# Interface Changes in an Antibody Fv Directed at an Actinomycete Holo-[acyl-carrier-protein] Synthase

Target, holo-[acyl-carrier-protein] synthase: MTVVGIGVDLVHVPSFADQLEQPGTTFATAFLPGERSDVRSRPSDSARHFAVRWAAKEAVVKAWSASLHGEPPVMDEQVHHLIEVVADAWGRPRIRLHGEVAKHLDGHALEVSLSHDGDYAIAYVVLSR

Starting antibody Fv, heavy-chain then light-chain: VH: QVQLQQSDAELVKPGASVKISCKASGYNFLYTDMHWAKQKPEQGLEWIGYIDPLDGDTKYNEKFKGKATLTADKSSSTAYMQLNSLTSEDSAVYFCKRFSLKHWGQGTTLTVSS VL: DIQMTQSPASLSVSVGETVTITCRASENVYGELAWYQQKQGKSPQLLVYAASTLADGVPSRFSGSGSGTQYSLKINSLQSEDFGSYYCQHYVNQSYTFGGGTRLEIK

Predicted starting complex, target first:
């Protein structure tokens, strides 16, 4: 496997939480049922748990965009709901792809690492083929 | 400002059904789950269940399965709880509250009387 | 289901006294526990969440503590507005059980 893209995203958790709270926003639709269920399991930090998953979705998009350097974008629409963060029984994150994103990235592998400190959540993604 | 406005008090006969509403304003209704709780006069609180207003997913306290049915209307930002096969044991104040722990509706008093 | 045992059920005290109310969970709730105050005829009001985090606007005479299965709400220097009912609630594993409540009355 050869690395073809790297993505990183840093999210300011309080600002992200404010955006989720705004009436009429569609940010909540980015999170799949499994992700919402995972956040419900330990709800006192829900904003941070949503923020780190948002960071992961953004990092995947950045890694994919980086792999297309010198080429036009493949998709124009928002794709966050097609990029799922799943966790194993020990809380270790992985990326699951859906729909058109899964089709475009067929044959690729994604690795993700998540961290938080203070008011910030960060995701780091490696895209390989 | 977050506000949860519940429907008016109900007086109903045993065996009937009732549907209590909870209209949300001041926040993104789809962002967080809506919870329901029961409080009998001079007694403690019981958790009934929640609904995820985004996808309609629900979870119930086992005690209330078959008694309560939770629904949500995205377009009106309104959650509903239907209570079936009413008995005097269902006479209580019912609250909606959003997941964030802080915000509660004003309560809806249900009186089941023959 | 996680059971919550709250004690005492009622307490008669004077203004200025210090009160401790306790909740015991039947299993670990990992600090995912809230305390509420309820005045007669009103909705519950959040005092503490995450076991020890004071909600905005709550006076510093209130404090929460505990871990694992044992949690406490402490009220220092009671004021006349502190009389009412108090409830704990855990919110672990998509379950949201309340304690039985504590009625705090003026002596």
């Amino acid at each position: 496997m050869t690395v073809v893209g790297i993505g990183v995203d840093l999210v300011h958790v309080p600002s992200f939480a404010d955006q989720l709270e705004q009436p009429g926003t569609t940010f909540a639709t980015a999170f799949l049922p499994g992700e919402r269920s995972d956040v419900r399991s330990r709800p006192s930090d829900s904003a941070r748990h949503f923020a780190v998953r948002w960071a992961a979705k953004e990092a995947v998009v950045k890694a994919w965009s980086a792999s297309l350097h010198g080429e036009p974008p493949v998709m124009d629409e928002q794709v966050h709901h097609l990029i799922e963060v799943v966790a194993d029984a020990w809380g270790r994150p992985r990326i699951r792809l859906h729909g058109e994103v899964a089709k475009h990235l067929d044959g690729h592998a994604l690795e993700v690492s998540l961290s938080h400190d203070g008011d910030y959540a960060i995701a780091y993604v490696v895209l390989s083929r | 400002q977050v506000q949860l406005q519940q429907s008016d008090a109900e007086l109903v006969k045993p065996g009937a059904s009732v549907k209590i509403s909870c209209k949300a304003s001041g926040y993104n209704f789809l962002y967080t789950d809506m919870h329901w709780a029961k409080q009998k006069p001079e007694q403690g609180l019981e958790w009934i269940g929640y609904i995820d207003p985004l996808d309609g997913d629900t979870k119930y306290n086992e005690k209330f399965k078959g008694k309560a049915t939770l629904t949500a209307d995205k377009s009106s930002s309104t959650a509903y709880m239907q209570l079936n096969s009413l008995t005097s044991e269902d006479s209580a104040v019912y609250f909606c509250k959003r997941f964030s722990l802080k915000h509660w509706g004003q309560g809806t008093t249900l009186t089941v009387s023959s | 289901d996680i059971q919550m045992t709250q004690s005492p059920a009622s307490l008669s005290v004077s203004v200025g006294e210090t009160v401790t109310i306790t909740c015991r969970a039947s299993e670990n709730v990992y600090g995912e526990l809230a305390w509420y105050q309820q005045k007669q005829g009103k909705s519950p009001q959040l005092l503490v969440y995450a076991a020890s985090t004071l909600a905005d606007g709550v006076p510093s005479r209130f404090s929460g503590s505990g871990s694992g299965t044992q949690y406490s709400l402490k009220i220092n220097s009671l004021q006349s507005e502190d009389f009412g009912s108090y409830y704990c609630q855990h919110y672990v594993n998509q379950s949201y059980t309340f304690g039985g409540g504590t009625r705090l009355e003026i002596k």

Residues were numbered sequentially along each chain. All structures and binding outcomes were computed, not measured; the effects described are plausible, but they remain predictions.

## The site and the starting contacts

The target surface combined helical residues, including Leu20, Glu21, Arg36 and Arg40, with a loop containing Arg42, Pro43 and Ser44. Its charge was uneven: three arginines lay near one acid, Glu21.

In the starting model, heavy-chain Asp33 and Asp52 formed salt bridges with the target's arginines, and heavy-chain Arg98 formed one with Glu21. Heavy-chain Tyr31 packed against Leu20, Glu21 and Phe50, while heavy-chain Phe99 lay on Pro43. On the light-chain side, Tyr30 and Glu32 met Arg42, Tyr91 covered Pro43 and Ser44, and Gln94 reached Ser37 and Arg40.

## CDR-H1 and its surroundings

Binding affinity following heavy-chain Asn28Tyr/Leu30Tyr/Tyr50Leu with light-chain Glu32Lys was predicted to be far lower, so the starting design remained the template. Asn28 had hydrogen-bonded to Thr25 and to the backbone of Leu20 and Thr25, Leu30 had bonded to Arg36 through its backbone, and Tyr50 had packed on Arg40. Light-chain Glu32 had contacted Arg42 and Ser44. The candidate gave no reliable pose, so its new contacts are unknown. Placing lysine near Arg42 probably introduced charge repulsion, but the four changes cannot be separated.

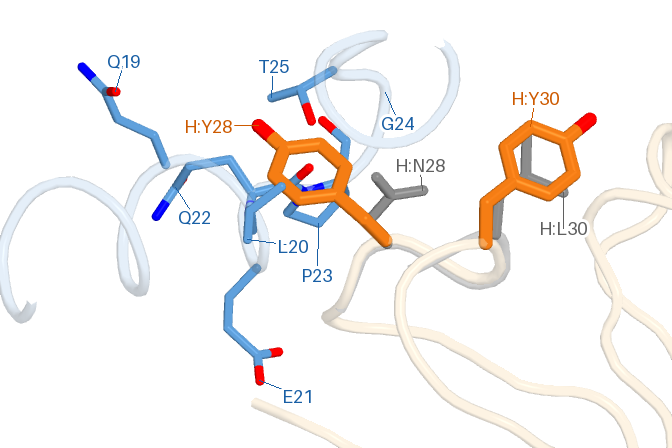
Heavy-chain Asn28Tyr and Leu30Tyr, with the variant laid onto the earlier pose, near target residues Leu20, Glu21 and Thr25 (old side chains gray, new ones orange, target residues blue). In every panel, a dashed line is a polar contact in that particular model; the description keeps to bonds found in a majority of the models.

Benchmarked against the template, the heavy-chain Thr32Tyr candidate was predicted to rank far lower for binding, and it was not adopted. Thr32, in CDR-H1, had made no steady target contact, and the tyrosine model was not reliable enough to interpret. The contacts therefore do not explain the result.

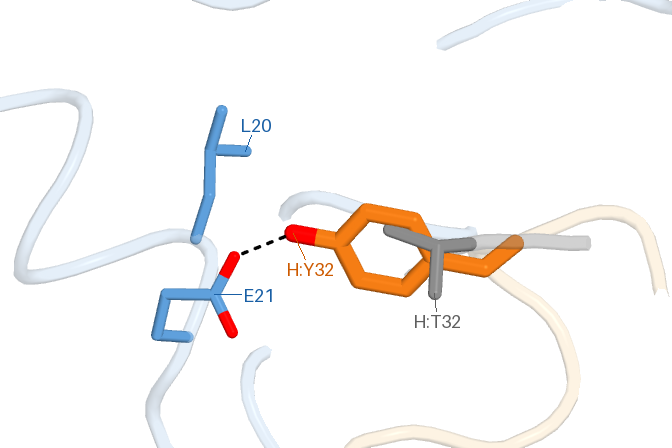
Heavy-chain Thr32Tyr near target residues Leu20 and Glu21.

## The CDR-H3 tip and CDR-H1

In the heavy-chain Ser100Pro candidate, target binding was predicted to be enhanced, and proline entered the template. Neither residue steadily touched the target, so the contacts do not account for the gain. Proline's restricted backbone may have helped to hold CDR-H3 in shape.

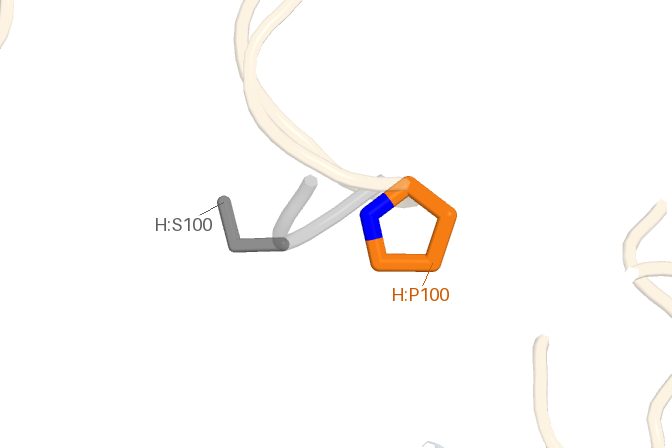
Heavy-chain Ser100Pro, with the old binder laid onto the new pose and no target residue close enough to be drawn.

For the candidate with heavy-chain Tyr31Val/Thr32Tyr/Leu101Tyr and light-chain Tyr91Met, the predicted strength of binding grew by a large margin, and all four changes were carried forward. Val31 kept the packing on Leu20 and the backbone bond to Arg36, but gave up Glu21 and Phe50. Tyr32 now packed on and hydrogen-bonded to Glu21, and Tyr101 covered Pro43 and Ser44. Met91 kept Pro43 but lost Ser44. Thr32Tyr had failed alone; the smaller Val31 may have made room for it, though no single change can take the credit.

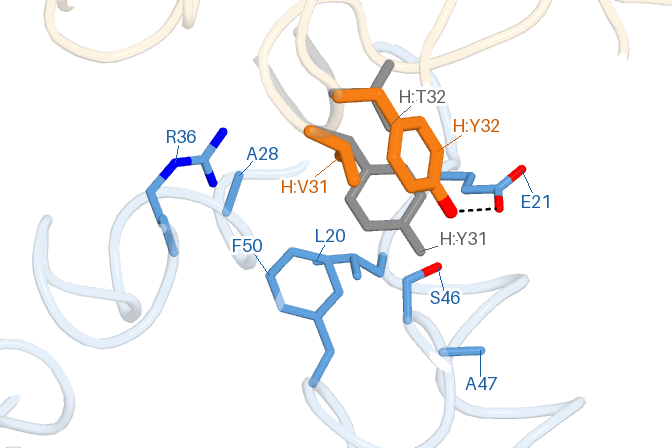
Heavy-chain Tyr31Val and Thr32Tyr near target residues Leu20, Glu21, Arg36 and Phe50.

## Charged and polar positions in CDR-H2 and CDR-H3

Judged against the new template, heavy-chain Asp52Glu/Tyr101Gln was predicted to confer much weaker binding to the target, and the template stood. Glu52 preserved the salt bridges with Arg36 and Arg40, but Gln101 lost Pro43 and Ser44. The backbone bonds from Leu30 and Val31 to Arg36 also disappeared, as did Leu54's packing there. The longer acid may have disturbed the fit around Arg36, although the paired change leaves this uncertain.

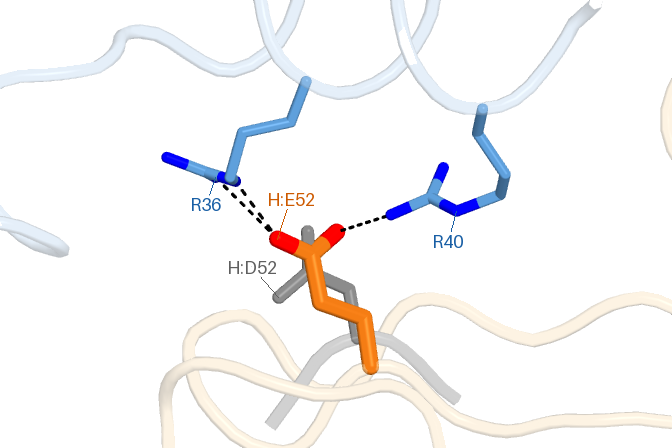
Heavy-chain Asp52Glu near target residues Arg36 and Arg40.

What heavy-chain Arg98Leu/Tyr101Lys did, basically, was reduce predicted binding, and neither change was kept. Arg98 had only a marginal contact with Glu21 in this template, and Leu98 had none. Lys101 formed a salt bridge with Glu21 but abandoned Pro43 and Ser44, while Phe99 lost its packing on Arg40. The new charge pair apparently did not repay the lost packing.

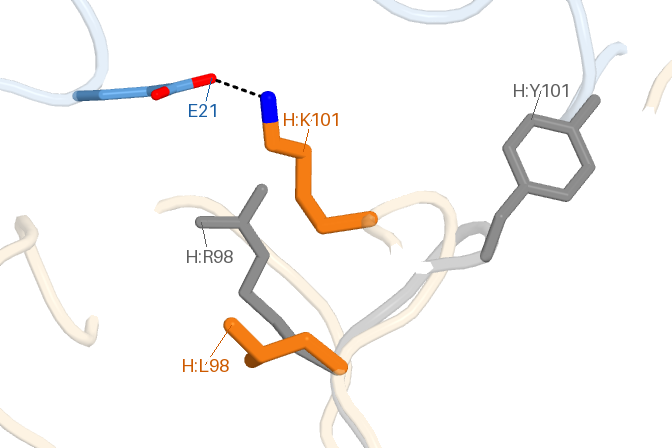
Heavy-chain Arg98Leu and Tyr101Lys near target residue Glu21, with the old binder laid onto the new pose.

## CDR-L3 at Ser37 and Arg40

Binding affinity following light-chain Gln94Tyr was predicted to be essentially unchanged, and glutamine stayed in the template. Gln94 had hydrogen-bonded to Ser37 and packed on Arg40. Tyr94 retained both contacts, adding a bond to the backbone of Ser37 and packing on Ser41. Both side chains can combine polar and packing contacts, which may explain the similar outcome.

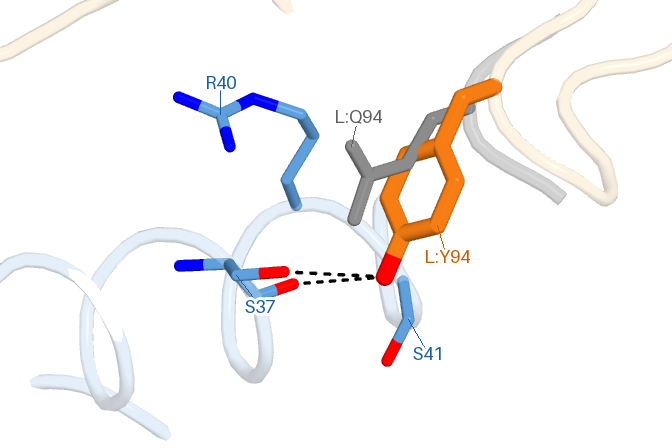
Light-chain Gln94Tyr near target residues Ser37, Arg40 and Ser41.

## CDR-H1 at Glu21 and CDR-H3 at Pro43

Benchmarked against the template, the candidate with heavy-chain Tyr27Asn/Leu30Phe/Tyr32Glu and light-chain Tyr30Phe was predicted to rank far lower for binding, and it was set aside. Asn27 gained a hydrogen bond to Glu21, Phe30 kept the backbone bond to Arg36, and light-chain Phe30 packed on Arg42. Glu32, however, replaced tyrosine's favorable contacts with a second negative charge beside Glu21. Repulsion there is a likely contributor, though the changes were not tested separately.

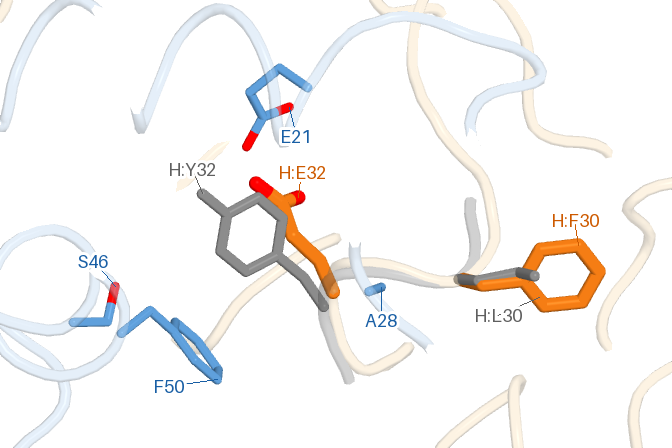
Heavy-chain Leu30Phe and Tyr32Glu near target residues Glu21, Ala28, Ser46 and Phe50.

In the heavy-chain Leu54Gly/Tyr101Asp candidate, target binding was predicted to be greatly diminished, leaving the template as it was. Leu54, in CDR-H2, had packed on Thr29 and Arg36, while Tyr101 had covered Pro43 and Ser44. No dependable pose was available for the pair. Glycine has no side chain to replace leucine's packing, a plausible but unisolated cause.

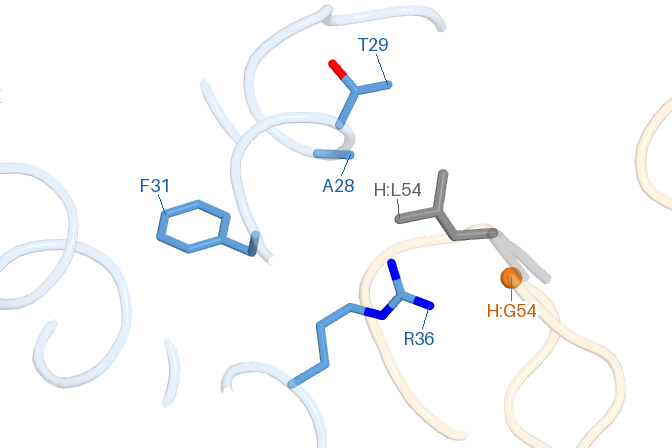
Heavy-chain Leu54Gly near target residues Ala28, Thr29, Phe31 and Arg36.

For the heavy-chain Phe99Tyr candidate, the predicted strength of binding shrank, and phenylalanine was retained. Tyr99 still packed on Arg40 and Pro43 and even added a hydrogen bond to the backbone of Arg40. The contacts therefore do not explain the loss; the cost of placing a polar hydroxyl in this packed region is one possibility.

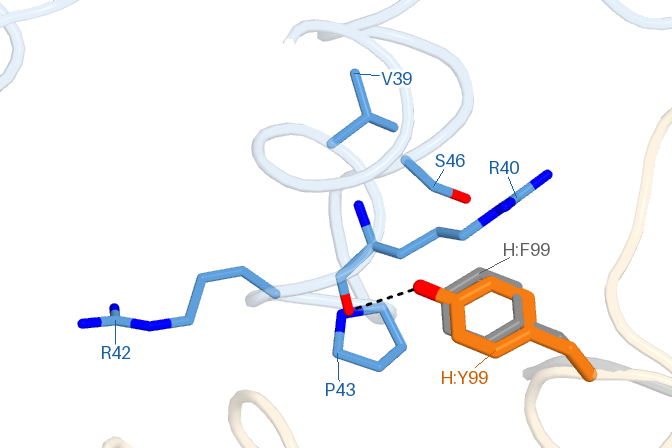
Heavy-chain Phe99Tyr near target residues Val39, Arg40, Pro43 and Ser46.

Judged against the template, heavy-chain Tyr32Lys/Pro100Val/Tyr101Phe with light-chain Tyr30Phe was predicted to confer much weaker binding to the target, and none of these changes was adopted. Lys32 made only marginal contact with Glu21, despite its opposite charge. Val100 still packed on Pro43, but Phe101 lost both Pro43 and Ser44. Light-chain Phe30 gained Arg42, whereas the backbone bonds from heavy-chain Leu30 and Val31 to Arg36 were lost. Losing the aromatic contact at Glu21 may have contributed.

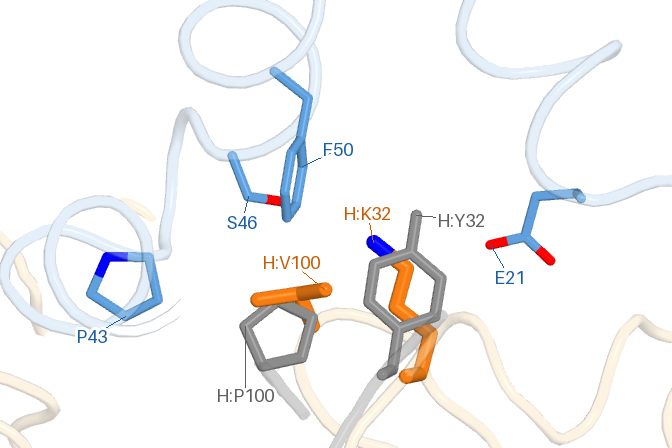
Heavy-chain Tyr32Lys and Pro100Val near target residues Glu21, Pro43, Ser46 and Phe50.

## The light-chain loops around Arg42

What light-chain Tyr30Lys/Val92Tyr did, basically, was boost predicted binding, and both changes joined the template. Neither original residue had held a steady contact in that template. Lys30 now bonded to Arg42 through its backbone, and Tyr92 packed on the same arginine. Light-chain Glu32 also gained a salt bridge with Arg42, and light-chain Asn93 paired backbone to backbone with Ser41. An aromatic ring suits a cationic arginine, so Tyr92 may have helped, but the two changes were not separated.

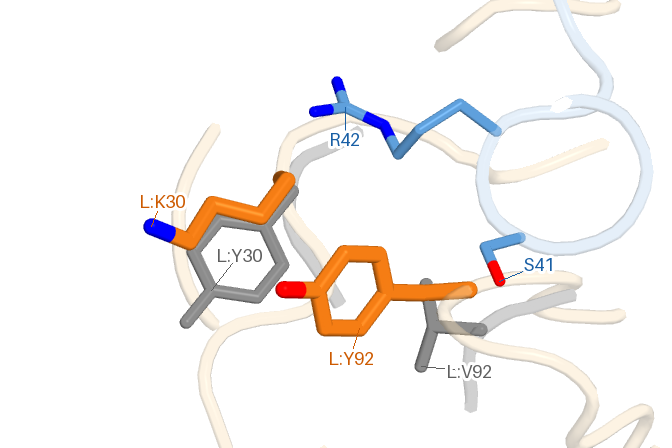
Light-chain Tyr30Lys and Val92Tyr near target residues Ser41 and Arg42.

Binding affinity following heavy-chain Tyr27Thr/Val31Leu with light-chain Glu32Trp/Asn93Ser was predicted to be far lower, and the template held. Light-chain Glu32 had combined a salt bridge to Arg42 with hydrogen bonds to Ser44, and Val31 had packed on Leu20. The candidate's pose was too uncertain to show what replaced them. Neutral tryptophan cannot restore the acid's charge pairing, which may account for part of the loss.

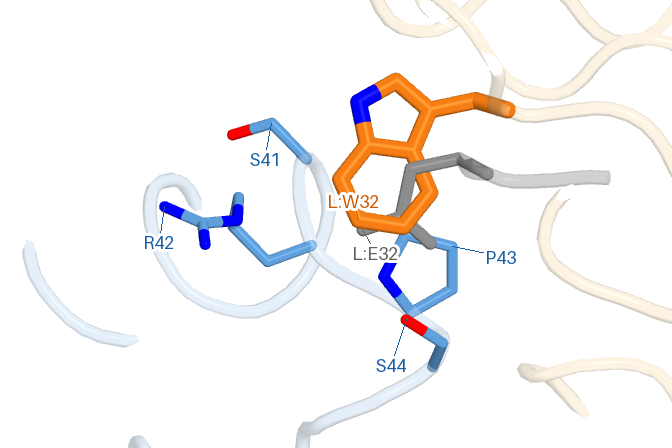
Light-chain Glu32Trp near target residues Ser41, Arg42, Pro43 and Ser44.

## The heavy-chain center and the light-chain rim

Benchmarked against the template, the heavy-chain Val31Leu/Tyr50Ala candidate was predicted to rank far lower for binding, and it was not carried forward. Tyr50, in CDR-H2, had hydrogen-bonded to and packed on Arg40. Its replacement gave no trustworthy pose, but alanine's small, nonpolar side chain could supply neither the hydrogen bond nor comparable packing. Leu31's share remains unknown.

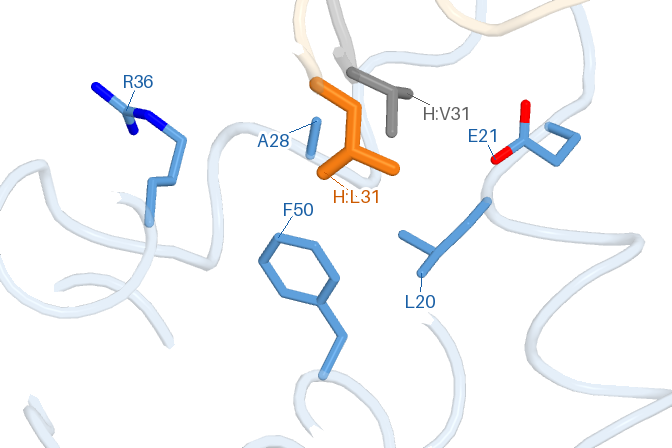
Heavy-chain Val31Leu near target residues Leu20, Glu21, Ala28, Arg36 and Phe50.

In the candidate with heavy-chain Val31Ile/Tyr32Thr/Pro100Thr and light-chain Asn93Gly, target binding was predicted to be greatly diminished, and the template was unchanged. Ile31 packed on Leu20, Ala28 and Phe50 but lost the backbone bond to Arg36. Thr32 gave up the contacts with Glu21 and Phe50, and Thr100 left Pro43. Gly93 preserved the backbone pairing with Ser41. Threonine's lack of an aromatic ring may have mattered at position 32, but the effects are mixed.

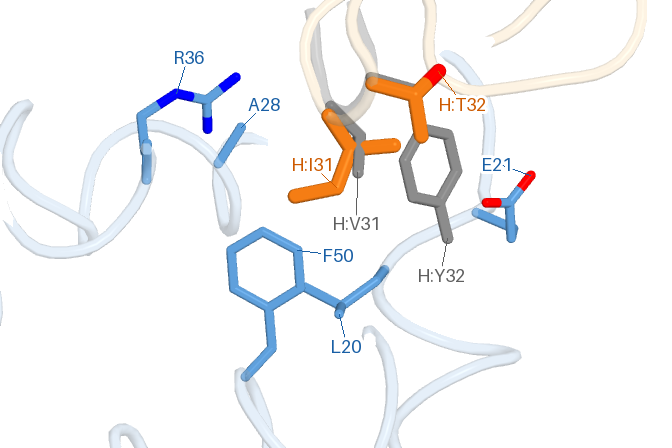
Heavy-chain Val31Ile and Tyr32Thr near target residues Leu20, Glu21, Ala28, Arg36 and Phe50.

For the candidate with heavy-chain Pro100Tyr/Tyr101Met and light-chain Glu32Tyr/Asn93Ser, the predicted strength of binding shrank greatly, and the template was kept. Tyr100 packed on Pro43 and Ser44, but light-chain Tyr32 lost the salt bridge to Arg42 and the hydrogen bonds to Ser44. Ser93 lost its pairing with Ser41, and light-chain Lys30 lost its backbone bond to Arg42. Removing the acid beside Arg42 probably contributed.

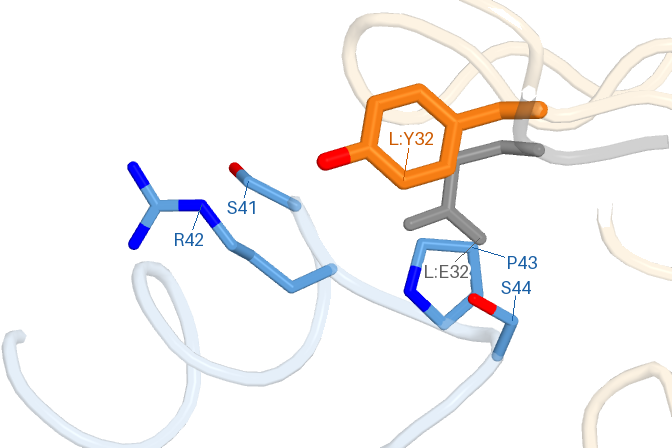
Light-chain Glu32Tyr near target residues Ser41, Arg42, Pro43 and Ser44.

Judged against the template, heavy-chain Val31Gly/Tyr32Phe/Arg98Ser with light-chain Tyr96Ile was predicted to confer weaker binding to the target, and no change was retained. Gly31 lost the packing on Leu20, and Phe32 still packed on Glu21 but without a hydrogen bond. Ser98 lost the salt bridge to Glu21, while Ile96 lost a hydrogen bond to the backbone of Arg40. Reduced polar and charge pairing is a reasonable explanation, without identifying the decisive change.

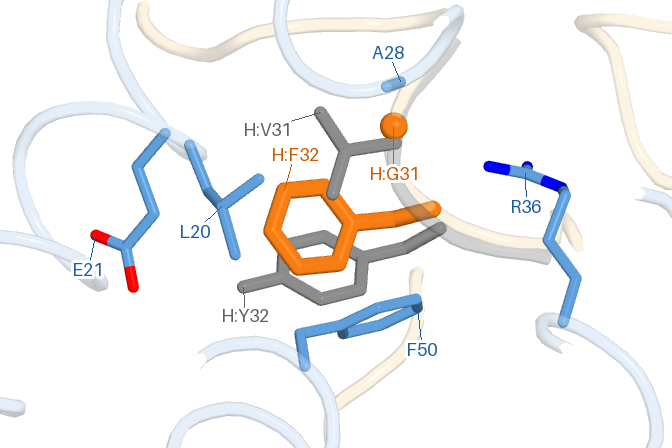
Heavy-chain Val31Gly and Tyr32Phe near target residues Leu20, Glu21, Ala28, Arg36 and Phe50.

## The final interface

The last template was the overall best and was predicted to bind far better than the starting design. It carried heavy-chain Tyr31Val/Thr32Tyr/Ser100Pro/Leu101Tyr and light-chain Tyr30Lys/Tyr91Met/Val92Tyr.

Final antibody Fv, heavy-chain then light-chain: VH: QVQLQQSDAELVKPGASVKISCKASGYNFLVYDMHWAKQKPEQGLEWIGYIDPLDGDTKYNEKFKGKATLTADKSSSTAYMQLNSLTSEDSAVYFCKRFPYKHWGQGTTLTVSS VL: DIQMTQSPASLSVSVGETVTITCRASENVKGELAWYQQKQGKSPQLLVYAASTLADGVPSRFSGSGSGTQYSLKINSLQSEDFGSYYCQHMYNQSYTFGGGTRLEIK

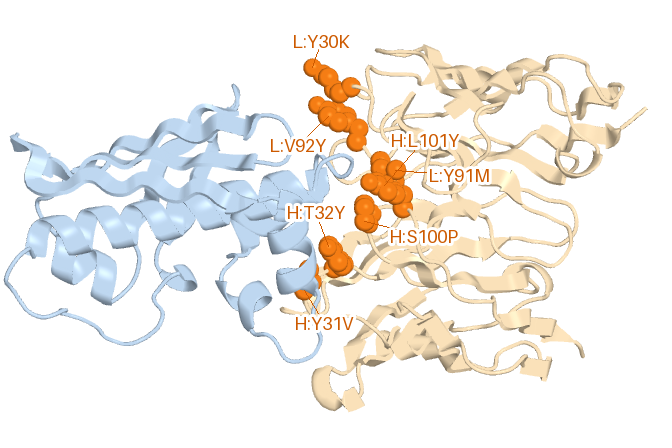
The whole final complex, with the target pale blue, the binder pale orange and the side chains that differ from the start shown as orange spheres.

## What this target wants from a binder

The predictions favor matching the target's charges. Heavy-chain Asp33 and Asp52 and light-chain Glu32 face arginines, while heavy-chain Arg98 faces Glu21. Lysine, tryptophan and tyrosine at light-chain position 32 all appeared in weaker candidates, though always alongside other changes.

Beside Glu21, heavy-chain position 32 seems to want tyrosine, with both ring and hydroxyl, next to a compact Val31. This preference depends on context, since Thr32Tyr failed alone in the starting design. Glutamate at position 32 is best avoided, and lysine offered no evident remedy.

Heavy-chain Tyr50 and Leu54 supply packing that smaller residues probably cannot replace. The clearest evidence in CDR-H3 comes from single changes: phenylalanine was favored over tyrosine at position 99, and proline over serine at position 100. Tyr101 outperformed its tested replacements only in mixed candidates, and its own contacts were weak in the later template.

On the light chain, Tyr92 appears to suit Arg42, although it arrived with Lys30, whose recorded contact came from its backbone. Position 94 tolerated either glutamine or tyrosine. Tyr96 is worth preserving for its polar contact with Arg40's backbone, although its replacement was never tested alone.